Mutations in a minibinder against acyl carrier protein

The target was acyl carrier protein from an unclassified Roseateles.

Target sequence: MSTTTTEISQTLKTCLSGLAQGGAEVDLVNEDTNLFDVGIDSMNMTELVLRIEERFGLMLMPEELSADLFTRYGRLVDFVQRKLTHE

Starting binder: SRARREYLKRLFSRVEEIVLEILGAKLEAAEGEEAREAILRQVRESKEFFEELMRALDEAEEAS

Predicted structure:
Amino acid sequence: MSTTTTEISQTLKTCLSGLAQGGAEVDLVNEDTNLFDVGIDSMNMTELVLRIEERFGLMLMPEELSADLFTRYGRLVDFVQRKLTHE
Amino acid sequence: SRARREYLKRLFSRVEEIVLEILGAKLEAAEGEEAREAILRQVRESKEFFEELMRALDEAEEAS
């Protein structure tokens, strides 16, 4: 089963829109967006990570996470796609 | 379960590490006292939040 990057991005934006005050800027998120510029912080980032696990059915290994996933939104989309296709 | 809580502790510890890395980079790039103060407030709030989060995970185990 494969999920398109468009579908992945849409689901990620749903996760983002459900978070604190920062969710209001989701419509402006594109592949170059730094999520910390649209209101992501410590509290809602932990919530975001959990929602990603829940919505995609993934287990995120701590060592797989890096800052660029959250400062360059396209990297996060690519990361989720790779996890879903697992190599 | 204990395995799930231990996993979440490791995951959230990594998340905090990433958040502090991002905030540190913003602090180094920040211009002006107001911007720097806002970032430092976020750092303090982050540390407090993660301390409470770890405490909550431990208390949930004790309540089980």
């Amino acid at each position: 089963m494969s999920t398109t990057t468009t579908e992945i991005s849409q689901t990620l934006k749903t996760c983002l829109s459900g978070l604190a005050q920062g969710g209001a800027e989701v419509d402006l998120v594109n592949e170059d967006t730094n999520l910390f510029d649209v209101g992501i912080d410590s509290m809602n980032m932990t919530e975001l990570v959990l929602r990603i696990e829940e919505r995609f059915g993934l287990m995120l290994m701590p060592e797989e996470l890096s800052a660029d996933l959250f400062t360059r939104y396209g990297r996060l989309v690519d990361f989720v796609q790779r996890k879903l296709t697992h190599e | 379960s204990r395995a799930r809580r231990e996993y979440l502790k490791r995951l959230f510890s990594r998340v905090e590490e990433i958040v502090l890395e991002i905030l540190g980079a913003k602090l180094e790039a920040a211009e002006g006292e107001e911007a720097r103060e806002a970032i430092l407030r976020q750092v303090r709030e982050s540390k407090e939040f993660f301390e409470e989060l770890m405490r909550a995970l431990d208390e949930a185990e004790e309540a089980s």

All structures and effects on binding were predicted by computer rather than measured.

The first mutant made L8V and R10M in the starting binder, which served as the template. Leu8 had grazed target Leu50, and Arg10 had rested against target Pro62. Predicted binding was about the same, and the template was kept. Val8 had no lasting contact and Met10 only brushed Pro62, suggesting that neither original contact contributed much.

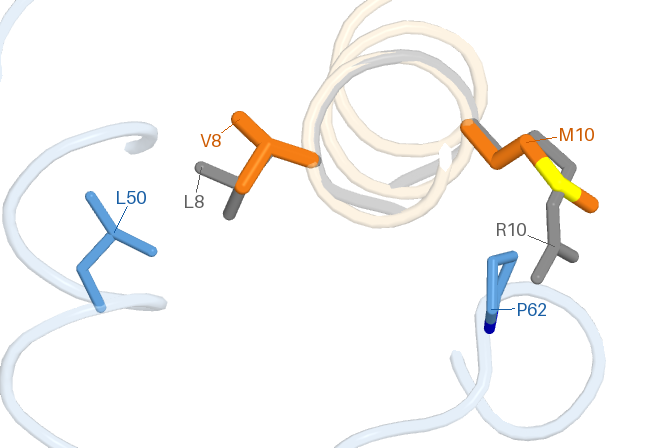
L8V and R10M near target Leu50 and Pro62, with old side chains in gray, new ones in orange and target residues in blue. Here and below, any dashes link polar atoms that lie close in one sampled model; only those that persist from model to model count as bonds in the text.

V15F and V19L enlarged two valines in the binder's first helix. Val15 had touched target Met45, and Val19 target Phe36 and Ser42. The pair was predicted to diminish binding sharply. Phe15 additionally reached target Thr46, Val49 and Leu65, and Leu19 kept its partners, but binder Leu11, Phe12 and Ser46 lost contacts. The extra bulk may have propped the surfaces apart.

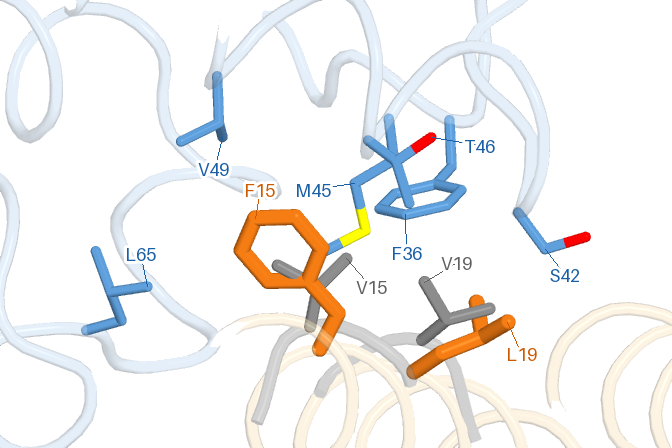
V15F and V19L with target Phe36, Ser42, Met45, Thr46, Val49 and Leu65.

V19L was next paired with L53N, at a second-helix leucine that had skimmed target Thr46. Predicted binding diminished. Leu19 added target Met45 and Asn53 still skimmed Thr46, but binder Ser46 lost its hydrogen bond to target Ser42, and binder Phe49 and Phe50 lost some packing. Either mutation could have shifted the second helix.

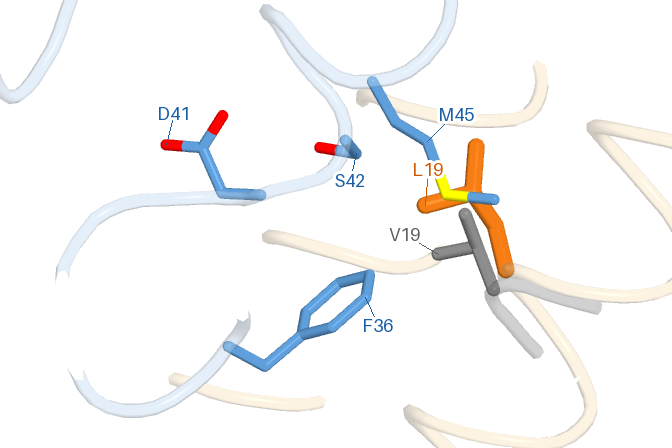
V19L with target Phe36, Asp41, Ser42 and Met45.

K26M replaced a lysine salt-bridged to target Asp37, and E33G a glutamate with no stable target contact. The mutant was predicted to bind much like the template. Met26 only brushed target Phe36, and Gly33 stayed out of contact. The salt bridge seemed dispensable, as water-exposed ones often are.

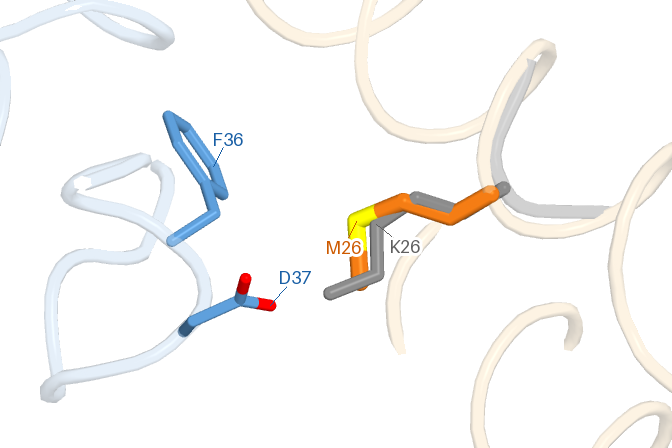
K26M beside target Phe36 and Asp37.

V15W and S46T altered the valine against target Met45 and the serine hydrogen-bonded to target Ser42. Modelled binding was greatly diminished. Trp15 touched target Met45 and Phe70, both of which binder Ile18 lost, while binder Thr46 met Ser42 without the hydrogen bond. The large indole ring probably competed with Ile18 for space.

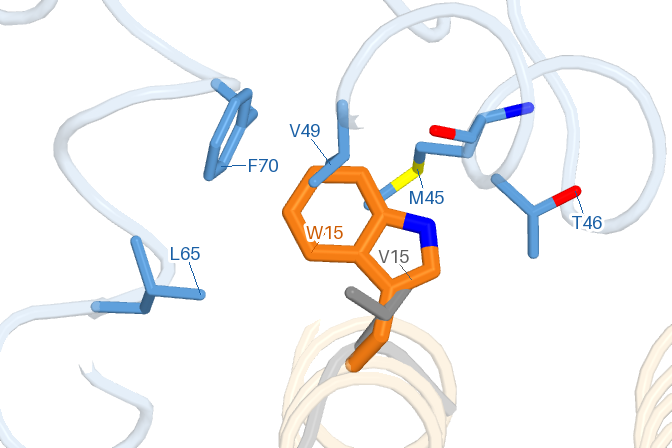
V15W among target Met45, Thr46, Val49, Leu65 and Phe70.

R14Y and F49N changed both helices. Arg14 had lain against target Pro62 and Leu65, hydrogen-bonding to the latter's backbone, and Phe49 had covered target Ser42, Met43 and Thr46. Together they were predicted to diminish binding severely. Tyr14 touched target Pro62 and Glu63 but lacked the backbone bond, Asn49 kept only Met43, and binder Ser46 and Phe50 lost contacts too. Both helices appeared to have lost anchorage.

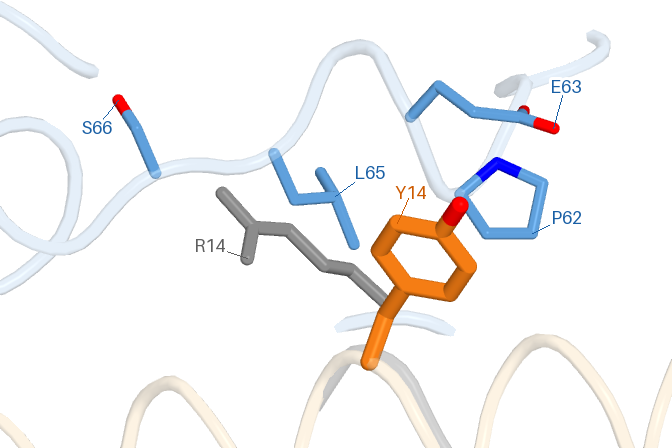
R14Y with target Pro62, Glu63, Leu65 and Ser66.

V19N and I22F replaced two residues that shared target Phe36, with Ile22 also touching target Ala67 and Thr71. This mutant diminished predicted binding. Asn19 lay against target Ser42 and Met45, Phe22 retained only Phe36, and binder Phe50 came away from the target. A polar amide and a rigid ring may have suited this largely nonpolar patch poorly.

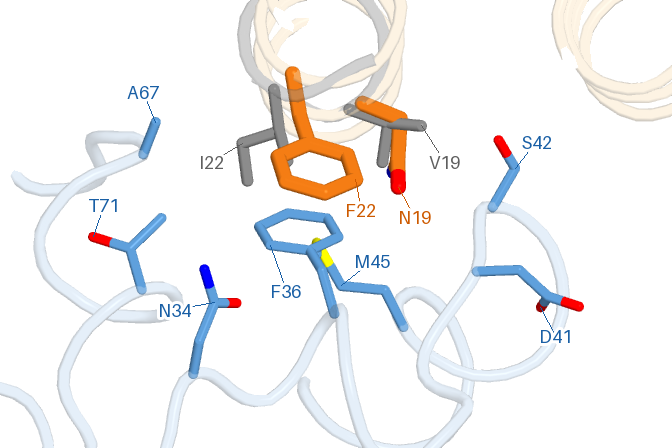
V19N and I22F near target Phe36, Ser42, Met45, Ala67 and Thr71.

In the L11F and F50E mutant, the old leucine had touched target Val49 and the old phenylalanine target Ser42 and Thr46. Binding was predicted to diminish. Phe11 added target Leu50 and Leu65, but Glu50 had no lasting contact, and binder Phe12, Ser46 and Phe49 lost interactions. Putting a charge in place of the ring plausibly loosened the second helix, though crowding by Phe11 was also possible.

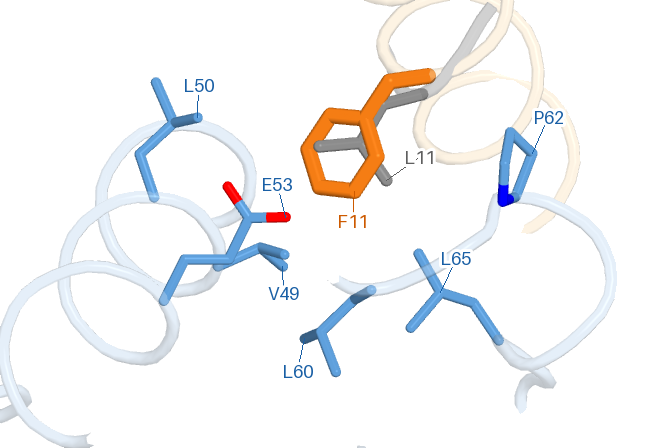
L11F with target Val49, Leu50, Glu53, Leu60, Pro62 and Leu65.

V15L lengthened the valine on target Met45, and E52R reversed a charge with no stable target partner. The combination was predicted to boost binding and became the template. Leu15 spanned target Met45, Thr46 and Val49, while Arg52 stayed off the interface. Although binder Phe12, Ile18 and Phe50 gave up some contacts, leucine likely filled this space without the bulk of an aromatic ring. A longer-range attraction between Arg52 and the acidic target could also have helped.

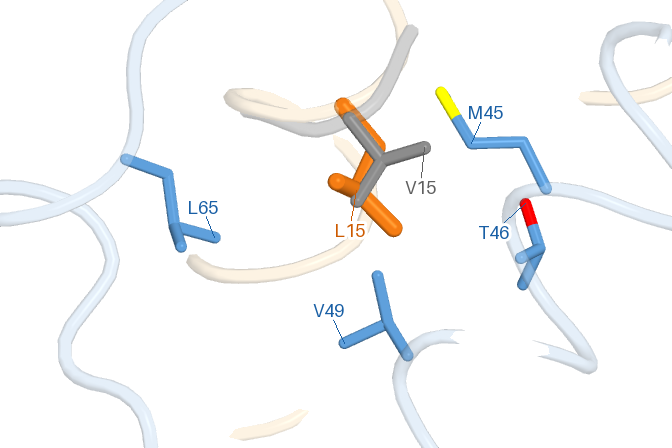
V15L among target Met45, Thr46, Val49 and Leu65.

I18L and E21Y were made in the new template, where Ile18 touched target Leu65, Ser66, Ala67 and Phe70, and Glu21 touched Ala67. Predicted binding hardly moved, and neither was kept. Leu18 held only Leu65 and Ser66, and Tyr21 stayed on Ala67. A similarly sized hydrophobic residue seemed adequate at position 18.

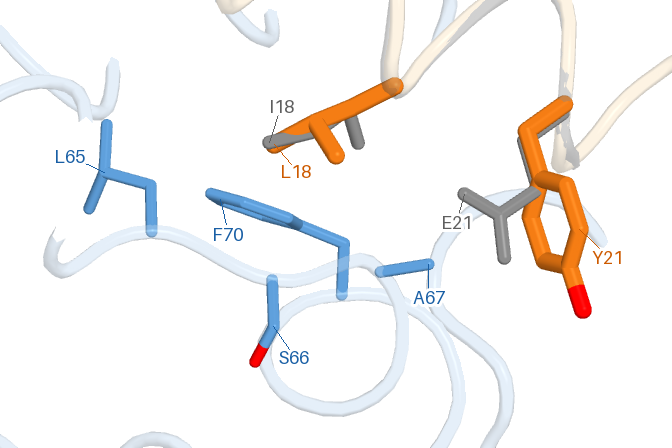
I18L and E21Y with target Leu65, Ser66, Ala67 and Phe70.

I18T shortened the same isoleucine, and F50R replaced a ring that now touched only target Ser42. These mutations were predicted to diminish binding. Thr18 contacted target Met45, Ala67 and Phe70, binder Leu15 gained target Leu65, and Arg50 hydrogen-bonded to target Ser42 and Thr46. The new bonds apparently did not repay the loss of nonpolar surface.

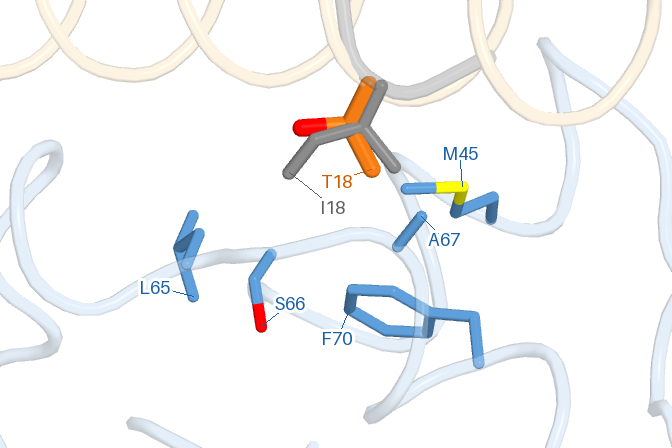
I18T with target Met45, Leu65, Ser66, Ala67 and Phe70.

I18W and I22W replaced isoleucines that together covered target Phe36, Leu65 to Ala67, Phe70 and Thr71. Computed binding was strongly diminished. The binder could not be placed reliably, so its new contacts were unknown. Two tryptophans a helical turn apart were perhaps too large to fit.

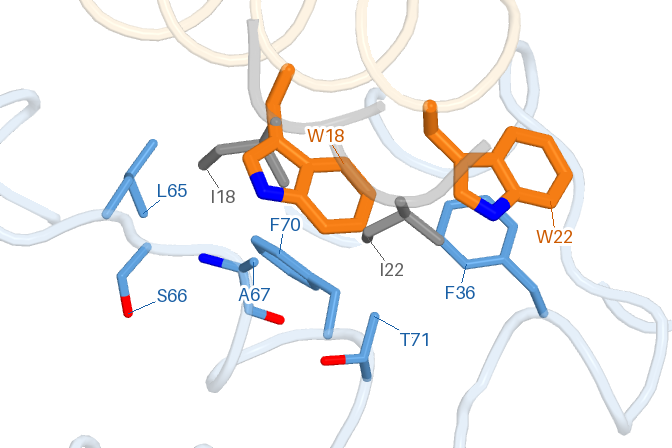
I18W and I22W with target Phe36, Leu65, Ser66, Ala67, Phe70 and Thr71.

Y7H and V19A made two side chains smaller. Tyr7 had touched target Glu53 and Met59 and hydrogen-bonded to Glu53 and the backbone of target Leu60. In this template, Val19 had touched target Ser42 and Met45. The pair boosted predicted binding and was carried into the template. His7 kept the Glu53 bond and the Met59 contact, Ala19 only grazed its partners, and binder Phe12 regained target Leu50. The contacts alone did not explain the gain, though smaller residues may have let the helix settle better.

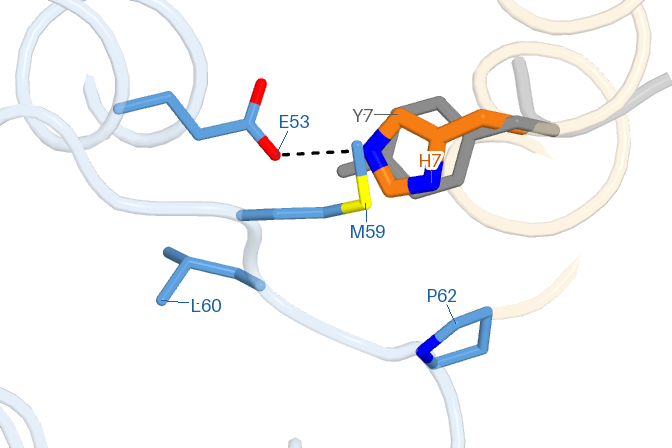
Y7H beside target Glu53, Met59, Leu60 and Pro62.

F12H and I22S introduced polar groups where Phe12 had met target Thr46 and Leu50, and Ile22 target Phe36, Ala67 and Thr71. Binding was predicted to diminish steeply. His12 hydrogen-bonded to Thr46 but left Leu50, and Ser22 kept only Phe36. Binder Leu15 and Ile18 gained contacts, while Glu21, Phe49 and Phe50 lost some. Reduced hydrophobic burial was the likely cause.

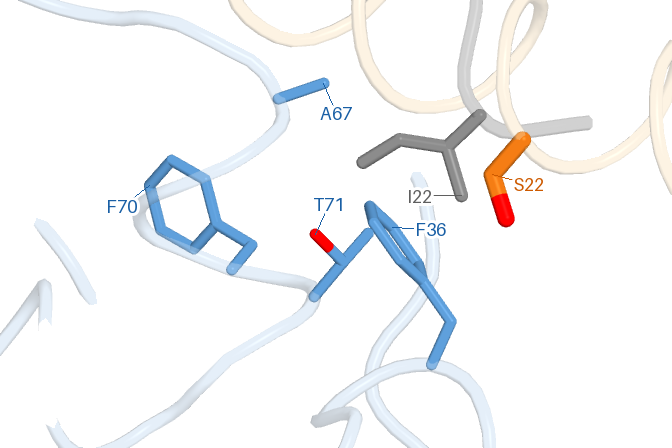
I22S with target Phe36, Ala67, Phe70 and Thr71.

A38R changed an alanine off the interface, and S46T the serine bonded to target Ser42. Modelled binding was essentially unchanged, so the template stayed. Arg38 found no partner. Binder Thr46 kept the hydrogen bond and pressed against Ser42, which gained contact with binder Ala19 and lost it with Phe49 and Phe50. Threonine's hydroxyl seemed to stand in for serine's, pointing to Trp15 as the likelier problem in the earlier S46T mutant.

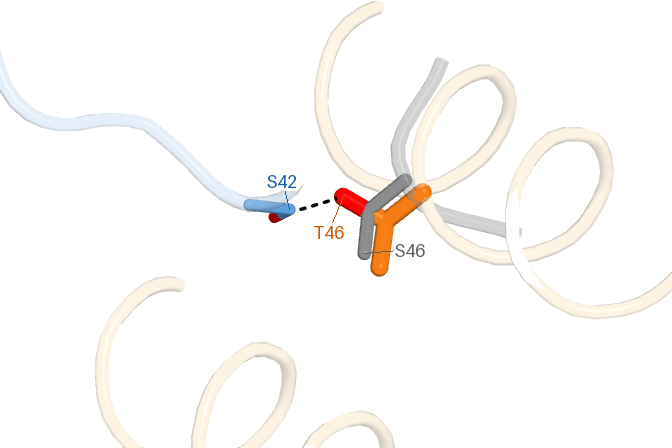
S46T, from the mutant with A38R, beside target Ser42.

S46T was also combined with E33G, at a glutamate that still lacked a target partner. Again no real change in binding was predicted. Gly33 made no lasting contact, and the same exchanges occurred around target Ser42, where gains and losses may have cancelled.

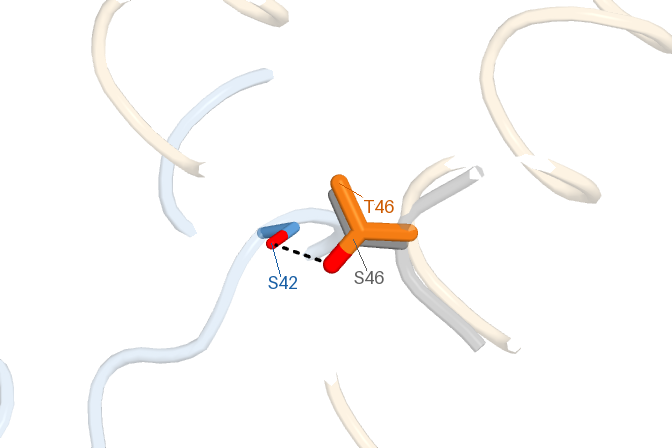
S46T, from the mutant with E33G, beside target Ser42.

Another mutant joined S46T to E28D, shortening a first-helix glutamate that had not engaged the target. Predicted binding stayed level with the template. Asp28 remained off the interface and binder Thr46 again bonded to target Ser42, consistent with both mutations being conservative.

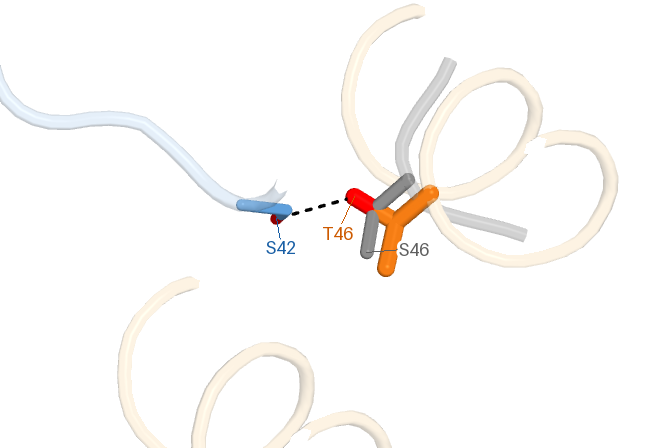
S46T, from the mutant with E28D, beside target Ser42.

The best design carried Y7H, V15L, V19A and E52R. Together these were predicted to boost binding over the starting binder, and the interface was modelled with confidence.

Final binder: SRARREHLKRLFSRLEEIALEILGAKLEAAEGEEAREAILRQVRESKEFFERLMRALDEAEEAS

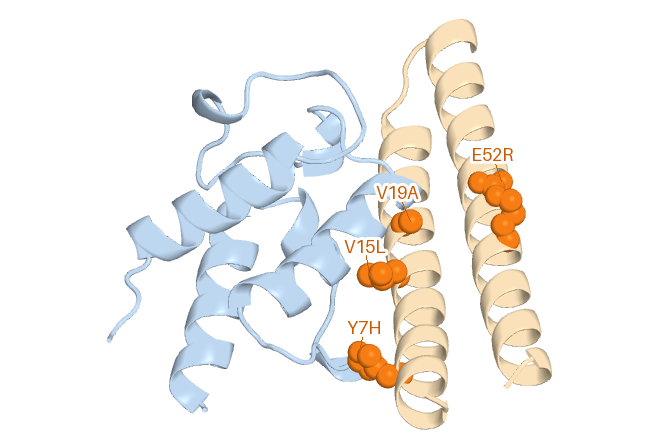
The final complex, with the target in pale blue, the binder in pale orange and side chains that differ from the start as orange spheres.

Overall, the predictions favored a first helix with a nonpolar face of carefully matched size, although paired mutations left each position's role an inference. Binder Leu11, Phe12 and Leu15 covered target Met45, Thr46, Val49 and Leu50, while binder Ile18 and Ile22 covered target Phe36 and the patch from Leu65 to Thr71. Medium aliphatic side chains suited positions 11, 15, 18 and 22, with phenylalanine at 12 and a small residue at 19. Around this face, binder His7 hydrogen-bonded to target Glu53 and Arg14 to the target Leu65 backbone. Binder Arg4, Arg10 and Lys26 formed salt bridges with target Glu53, Glu63 and Asp37, respectively, though Arg10 and Lys26 had been replaceable in the starting binder.

On the second helix, the predictions favored a small hydroxyl residue at 46 to bond with target Ser42, supported by Phe49 and Phe50. They disfavored mutants with aromatic rings at 11, 15, 18 or 22, leucine or asparagine at 19, tyrosine at 14, or polar replacements at 12, 18, 22, 49, 50 or 53. A side chain that gained contacts was no guarantee of better predicted binding.